Scientist: The starting design is a 67-residue minibinder against the ribosomal silencing factor RsfS from Clostridia.

Target sequence: MDMKQFDDAVMAVAKKLDEKKARDIVLLDVSKATILAETFIICSGTSPNQVRMLADETERTMAEQGIFKKRLEGYREGRWVVVDFGDVLVHIFHREEREFYDIERLWKNEGNYLNYIGEQPAEN

Starting design: PSIEEILEELEEMIEKAEKNPDSEYILPIKVLFALIKKMAENPEEGDEEKIRKIAKRVKEWLEEILQ

A model of the two together, with the target as the first chain:
């Protein structure tokens, strides 16, 4: 019964990432584990081009909420892109990098996360 | 070198890198340092090798920052 609730901007990014075919989208409350942010959004893309596109869509979606990025790291290589919005860090990995680093290992098992499962497309 | 020696070296390098306002990859570096430090506290099978691989990547980024 302790499922973590995330704010509207975070949920909007998760929805957009899902619409754009990001994989394995995880929302993680890190506020009690690190000073780097309050929330991590973590997802995967299947190619450097998709990783960059997901980062672009993330920035656009946050801007629609009035939230503008403070930093963007790793964009050119498209292997691990971090988009820093202050209280929210969005981590977009190429699949291989995510599997190797497994960064959510630090915090995921504390009842502080949500595996985003978007709505299924209408079949009709 | 031992895992403890690696972590001490990385921590010193991170402190220096943070003083450089144009640092790139500092956020991944900090995340990965926290990760391997936690892995070292209660290592599982294979963790030592993984710690060393991650530490090598982190050190490469730090060396670029500190040049």
């Amino acid at each position: 019964m302790d499922m973590k609730q995330f704010d509207d901007a975070v949920m909007a990014v998760a929805k957009k990432l899902d619409e754009k075919k990001a994989r394995d989208i995880v929302l993680l409350d890190v506020s009690k584990a690190t000073i780097l942010a309050e929330t991590f959004i973590i997802c995967s893309g299947t190619s450097p081009n998709q990783v960059r596109m997901l980062a672009d869509e993330t920035e656009r979606t946050m801007a629609e909420q009035g939230i503008f990025k403070k930093r963007l790291e790793g964009y050119r290589e498209g292997r691990w892109v971090v988009v820093d919005f202050g209280d929210v860090l969005v981590h977009i990995f190429h699949r291989e990098e995510r599997e190797f680093y497994d960064i959510e290992r630090l915090w995921k098992n504390e009842g502080n996360y949500l595996n985003y499962i978007g709505e299924q497309p209408a079949e009709n | 070198p031992s895992i403890e020696e690696i972590l001490e070296e990385l921590e010193e390098m991170i402190e220096k890198a943070e003083k450089n306002p144009d640092s790139e990859y500092i956020l991944p570096i900090k995340v990965l340092f926290a990760l391997i430090k936690k892995m070292a506290e209660n290592p599982e099978e294979g963790d030592e090798e993984k710690i060393r691989k991650i530490a090598k990547r982190v050190k490469e980024w730090l060396e670029e920052i500190l040049q």

How does it sit?

Colleague: The structures and outcomes here are all computed, with effects judged at the modelled interface rather than measured. The binder's loop and the start of helix 2 hydrogen-bond to a target strand at Arg71 and Glu73. Helix 2 lays Leu27, Pro28, Val31, Leu32 and Leu35 across a surface including target Trp80, Val82, Tyr101 and Leu106. Helix 3 meets target Phe100, Tyr101 and Trp80.

Scientist: What does Ile26Leu + Leu35Gln do in the binder?

Colleague: Predicted affinity is about the same, so the parent sequence, meaning the best design so far, stays. Leu26 keeps the backbone hydrogen bond to target Glu73. Gln35 adds a hydrogen bond to target Tyr101's backbone and touches target Ile103, which binder Val31 stops contacting.

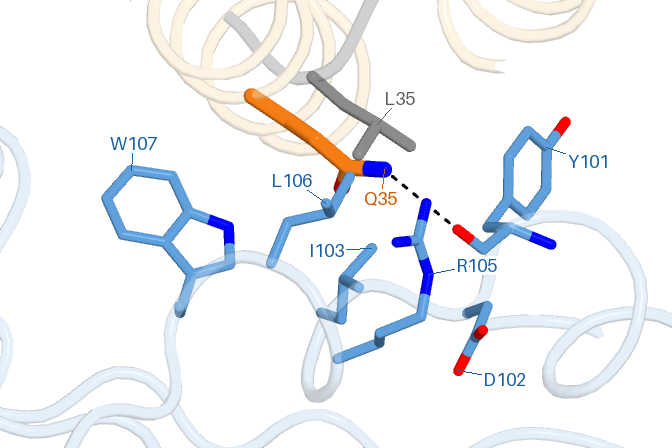
Leu35Gln near target Tyr101, Ile103 and Leu106, with the old side chain gray, the new orange and target residues blue. The close-ups each come from a single predicted structure, whose polar contacts are dashed; the discussion ignores those that don't recur across predictions.

Scientist: And Val31Ser?

Colleague: It brings a large predicted loss. Val31 nestles against target Phe40, Trp80 and Ile103, whereas the serine variant cannot be placed reliably. A small hydroxyl side chain probably suits that hydrophobic patch poorly.

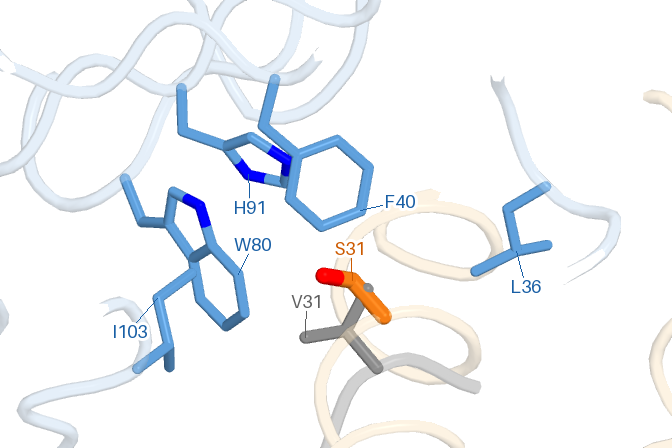
Val31Ser amid target Phe40, Trp80 and Ile103.

Scientist: What about Asp47Asn?

Colleague: It is predicted to improve binding and joins the parent sequence. The replacement removes a negative charge from helix 3, but neither residue touches the target consistently, so the contacts don't explain the gain.

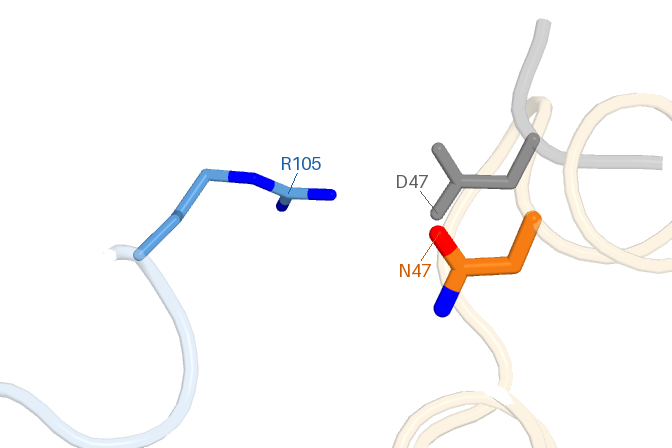
Asp47Asn with target Arg105.

Scientist: How does Leu35Met + Lys50Phe fare?

Colleague: It comes out level in the prediction and is not kept. Met35 reaches target Ile103 as well as Leu106. Phe50 rests against target Asp102, removing a positive charge near target Arg105 but giving up a hydrogen bond to target Phe100's backbone. These changes may cancel.

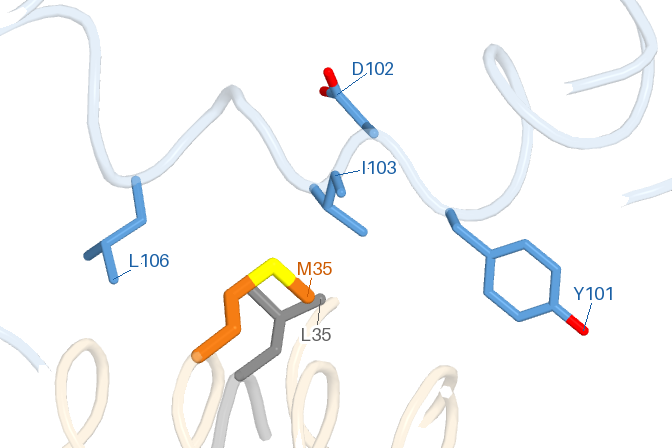
Leu35Met beside target Ile103 and Leu106.

Scientist: What happens with Tyr25Leu + Leu27Ile?

Colleague: Predicted affinity is lower. Leu25 loses tyrosine's contact with target Gly74 and its hydrogen bond to target Glu77, while Ile27 keeps leucine's partners. That points toward position 25, though this trial doesn't isolate it.

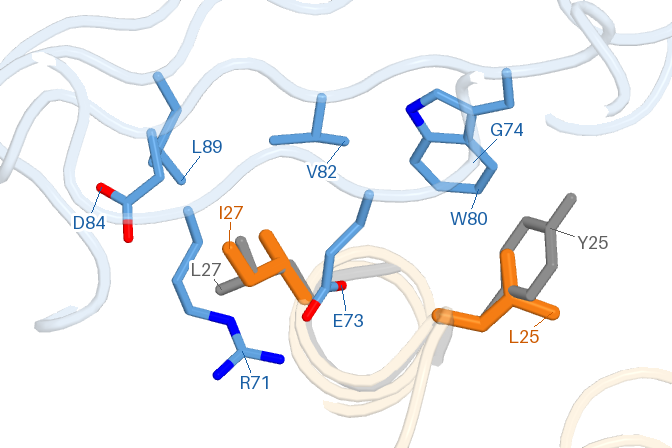
Tyr25Leu + Leu27Ile near target Glu73, Gly74 and Val82.

Scientist: And Glu24Asp + Ala34Ile?

Colleague: The pair gives a predicted gain, and both carry forward. Asp24 retains the hydrogen bond to target Gly74's backbone, despite lying near the like charge of target Glu73. Where Ala34 touched target Trp107, Ile34 meets target Leu36 and Leu106. The larger hydrophobic side chain may fill this space better, but either replacement could be responsible.

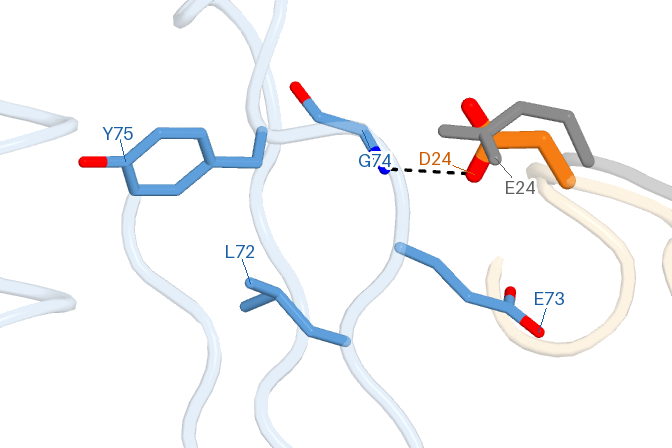
Glu24Asp beside target Glu73 and Gly74.

Scientist: What comes of Ile26Met + Val31Tyr?

Colleague: It is predicted to impair binding severely. Met26 keeps its backbone bond. Tyr31 trades target Trp80 and Ile103 for Leu36, Phe40, Leu89 and His91, and binder Lys30 and Trp61 lose their packing. The bulky ring may push the helices out of position, even as it finds new neighbours.

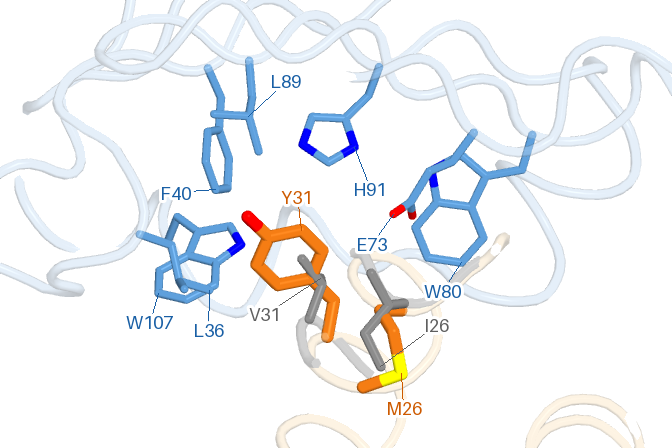
Ile26Met + Val31Tyr with target Phe40, Glu73, Trp80 and His91.

Scientist: How about Ser23Asn + Ile26Tyr?

Colleague: That falls far behind in the prediction. Asn23 loses the backbone hydrogen bond to target Arg71 and only grazes target Glu73. Tyr26 keeps its backbone bond, but binder Asp24 and Tyr25 lose hydrogen bonds to target Gly74 and Glu73, suggesting a displaced loop.

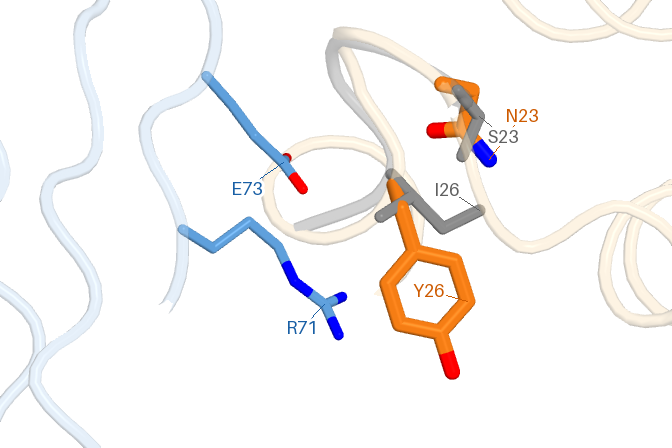
Ser23Asn + Ile26Tyr beside target Arg71 and Glu73.

Scientist: What does Asp24Thr do?

Colleague: The predicted effect is negative. Threonine removes the like charge near target Glu73, but also loses the hydrogen bond to target Gly74's backbone. That bond may matter more than relieving the repulsion.

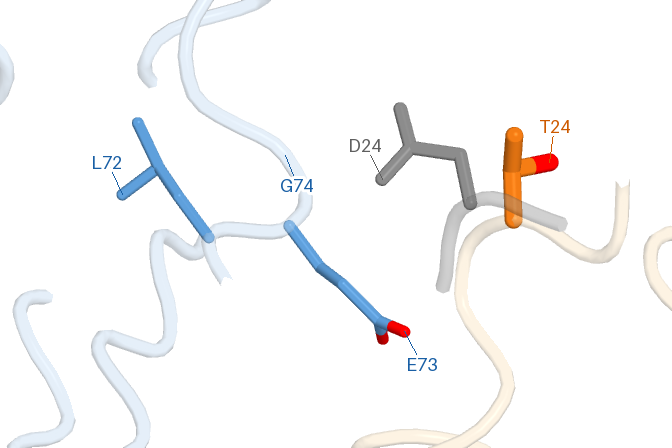
Asp24Thr near target Leu72, Glu73 and Gly74.

Scientist: And Asp24Tyr + Ile34Asp?

Colleague: This trial is a predicted loss. Tyr24 keeps the bond to target Gly74, though binder Tyr25 loses its bond to target Glu77. Asp34 hydrogen-bonds to target Thr34 and touches target Trp107, but leaves target Leu36 and Leu106. Placing a carboxylate among hydrophobic residues may be costly.

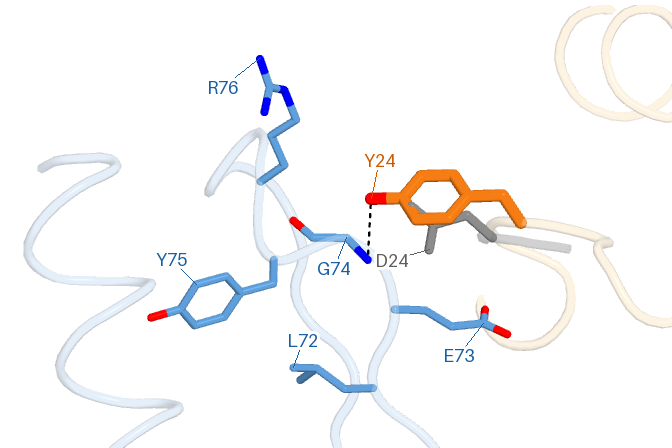
Asp24Tyr alongside target Glu73, Gly74 and Tyr75.

Scientist: What is the effect of Pro28Val + Lys50Tyr?

Colleague: It comes out behind in the prediction. Val28 gains a backbone hydrogen bond to target Glu73 but loses target Val82. Tyr50 bonds to the target backbone at Tyr101 instead of Phe100. Binder Asp24 and Tyr25 both lose target Gly74, so proline's rigidity may help position the neighbouring loop.

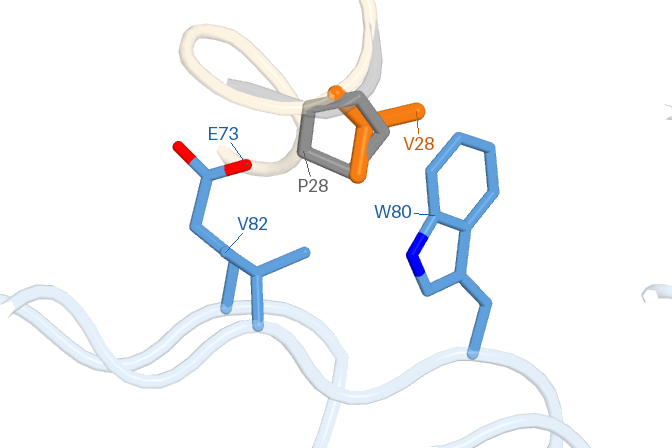
Pro28Val with target Glu73, Trp80 and Val82.

Scientist: What about Leu27Ile + Leu35Gln?

Colleague: Predicted affinity is higher, and both enter the parent sequence. Ile27 keeps target Glu73, Val82, Asp84 and Leu89. Gln35 retains target Leu106 while adding Ile103 and a hydrogen bond to Tyr101's backbone. Binder Met39 also reaches target Leu106, and binder Arg57 bonds to target Tyr101.

Glutamine plausibly suits this spot because its stem can pack while its amide bonds. Yet each replacement appeared earlier in a pair that brought no gain, so the accompanying residues seem to matter.

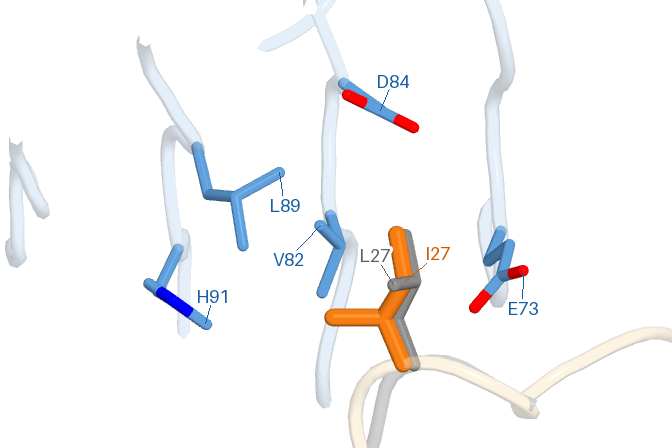
Leu27Ile among target Glu73, Val82, Asp84 and Leu89.

Scientist: How does Ser23Ala + Asn47Asp do?

Colleague: The predicted effect is positive, and both are kept. Ala23 preserves the backbone bond to target Arg71, which needs no serine hydroxyl. The restored Asp47 now forms a salt bridge with target Arg105. That could help, but asparagine was favored here earlier, so aspartate cannot simply take the credit.

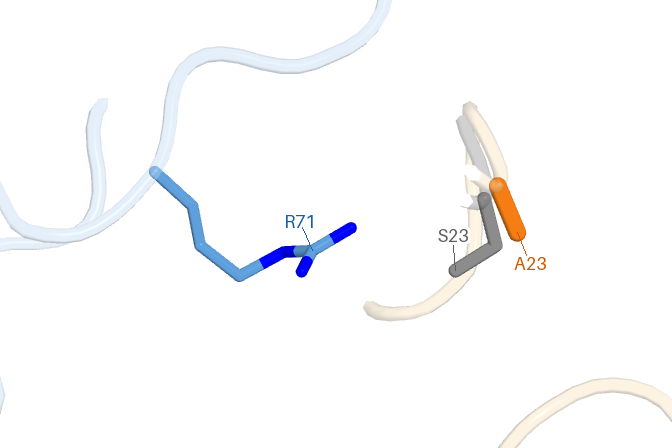
Ser23Ala beside target Arg71.

Scientist: And Ala23Gly?

Colleague: Predicted binding is essentially unchanged, and alanine stays. Glycine makes the same backbone bond to target Arg71, suggesting that the methyl group contributes little.

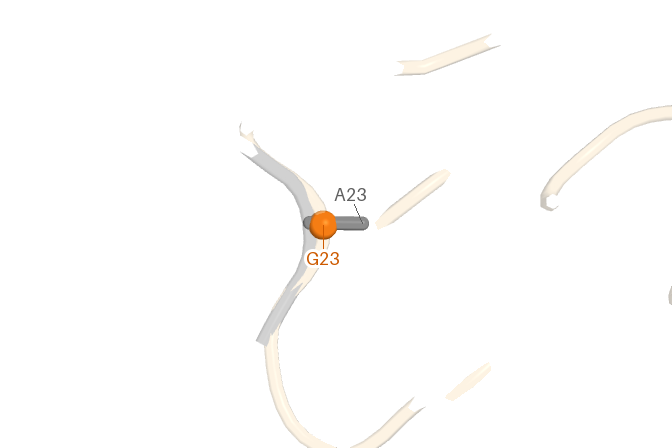
Ala23Gly, with no target residue close enough to be drawn.

Scientist: What happens with Ala23Pro + Trp61Leu?

Colleague: Predicted affinity is much lower. Pro23 loses the backbone bond to target Arg71, as does binder Pro21, and Leu61 no longer holds tryptophan's contact with target Trp80. Proline restricts the backbone and lacks an amide hydrogen, while leucine offers less surface, so either could do the damage.

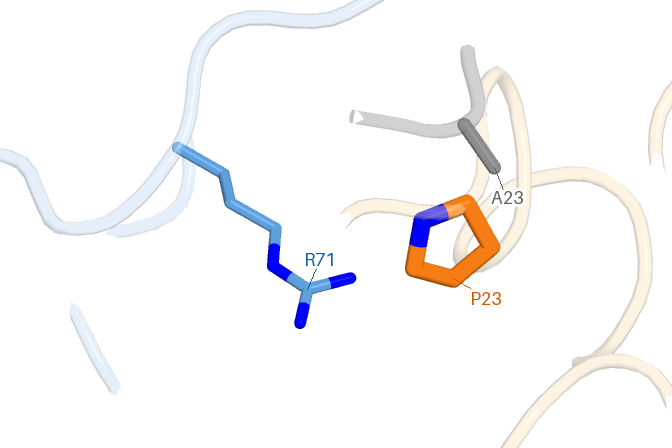
Ala23Pro near target Arg71.

Scientist: What does Tyr25Trp + Ile26Val give?

Colleague: A large predicted loss. Trp25 adds contact with target Trp80 but loses the hydrogen bond to target Glu77. Val26 keeps its backbone bond, while binder Pro21 loses target Arg71 and binder Ile27 loses target Asp84. Extra aromatic surface apparently doesn't compensate.

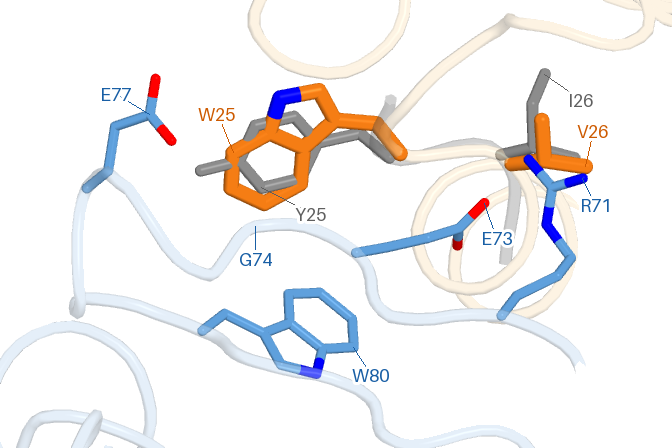
Tyr25Trp + Ile26Val with target Glu73, Glu77 and Trp80.

Scientist: And Leu32Ile + Ile34Val?

Colleague: The predicted effect is strongly negative. Ile32 still touches target Trp80 and Tyr101, and Val34 keeps target Trp107 but loses Leu36. So small a contact change hardly explains the drop. Isoleucine's branching near the backbone might fit position 32 poorly.

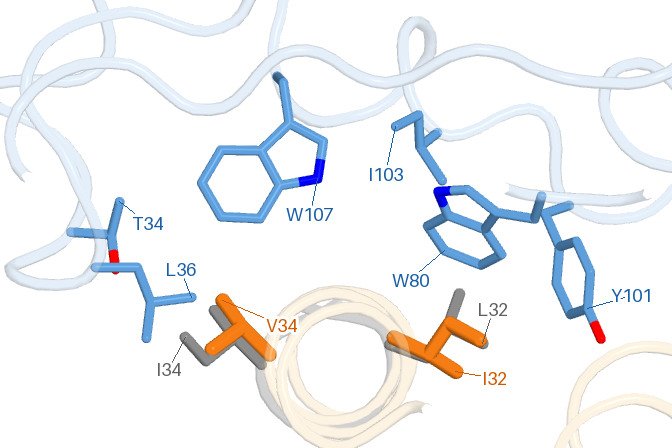
Leu32Ile + Ile34Val near target Leu36, Trp80, Tyr101 and Trp107.

Scientist: How does Pro21Tyr + Ile54Ala fare?

Colleague: It is predicted to impair binding greatly. In the parent sequence, Pro21's backbone bonds to target Arg71, and Ile54 just brushes target Tyr101. The variant has no dependable placement, so its contacts are unknown. A changed loop shape or weaker packing within the binder is possible.

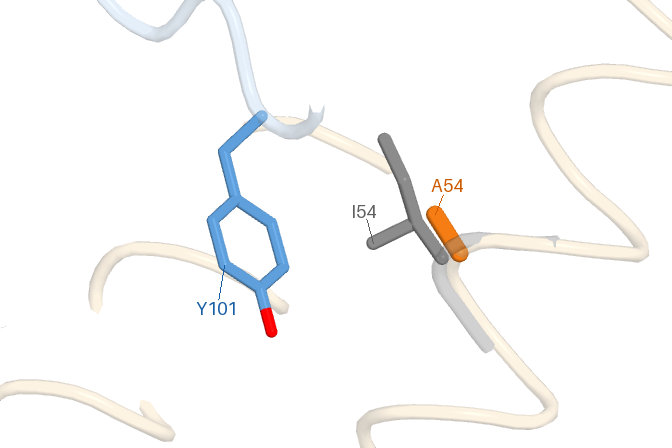
Ile54Ala near target Tyr101, with the variant laid onto the parent sequence's pose.

Scientist: What about Tyr25Gln + Ile26Lys?

Colleague: It comes out far behind in the prediction. Gln25 only skims target Glu73 and Gly74, losing tyrosine's packing and hydrogen bond with target Glu77. Lys26 keeps its backbone bond but brings positive charge near target Arg71. Both changes could contribute.

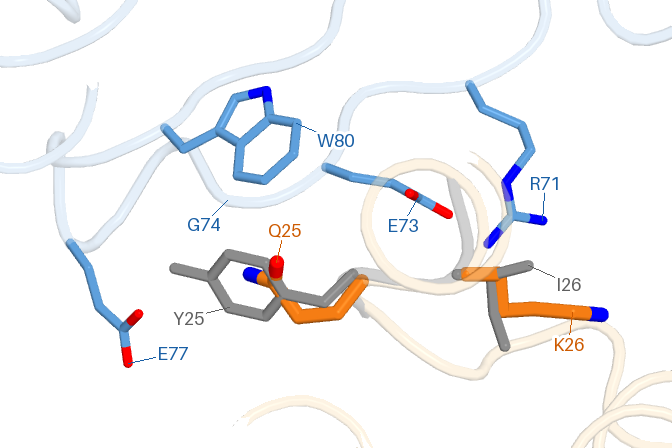
Tyr25Gln + Ile26Lys beside target Arg71, Gly74 and Glu77.

Scientist: Which design is best overall?

Colleague: The one carrying Ser23Ala + Glu24Asp + Leu27Ile + Ala34Ile + Leu35Gln, with position 47 back at aspartate. Its predicted affinity is far higher than the starting design's, and its interface is modelled with confidence.

Final design: PSIEEILEELEEMIEKAEKNPDADYIIPIKVLFIQIKKMAENPEEGDEEKIRKIAKRVKEWLEEILQ

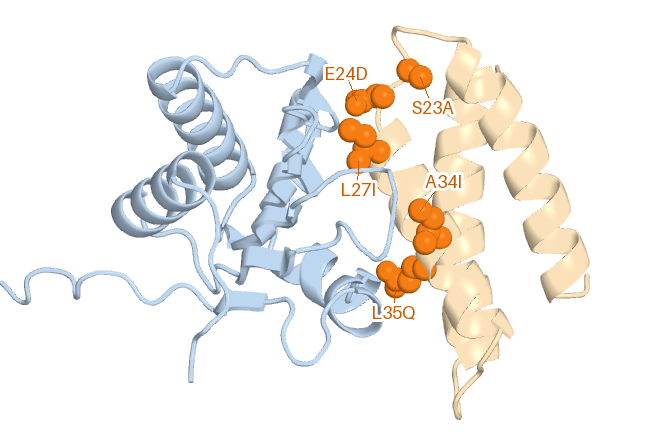
The final complex, with the target pale blue, the binder pale orange and side chains that differ from the start as orange spheres.

Scientist: So what does this target want from a binder?

Colleague: The predictions favor a loop and helix start that hydrogen-bond along target Arg71, Glu73 and Gly74. In the binder, that goes with prolines at 21 and 28, a small residue at 23, aspartate at 24, and tyrosine at 25 reaching target Glu77. Position 26 bonds through its backbone, and its side-chain preference is never isolated.

Along helix 2, they favor closely fitting hydrophobic residues: Ile27 or leucine against target Val82, compact Val31 by target Trp107, Leu32 against target Trp80 and Tyr101, and Ile34 by target Leu36. Gln35 combines packing with a hydrogen bond to the target backbone. Farther along, binder Trp61 meets target Trp80, and binder Glu44 and Asp47 pair with target Arg105, though the preference at 47 seems to depend on context.

The predictions argue most directly against serine at 31 and threonine at 24. With less certainty, because the replacements come in pairs, they also discourage a bulky ring at 31, asparagine or proline at 23, replacing Tyr25, and shortening or charging Ile34.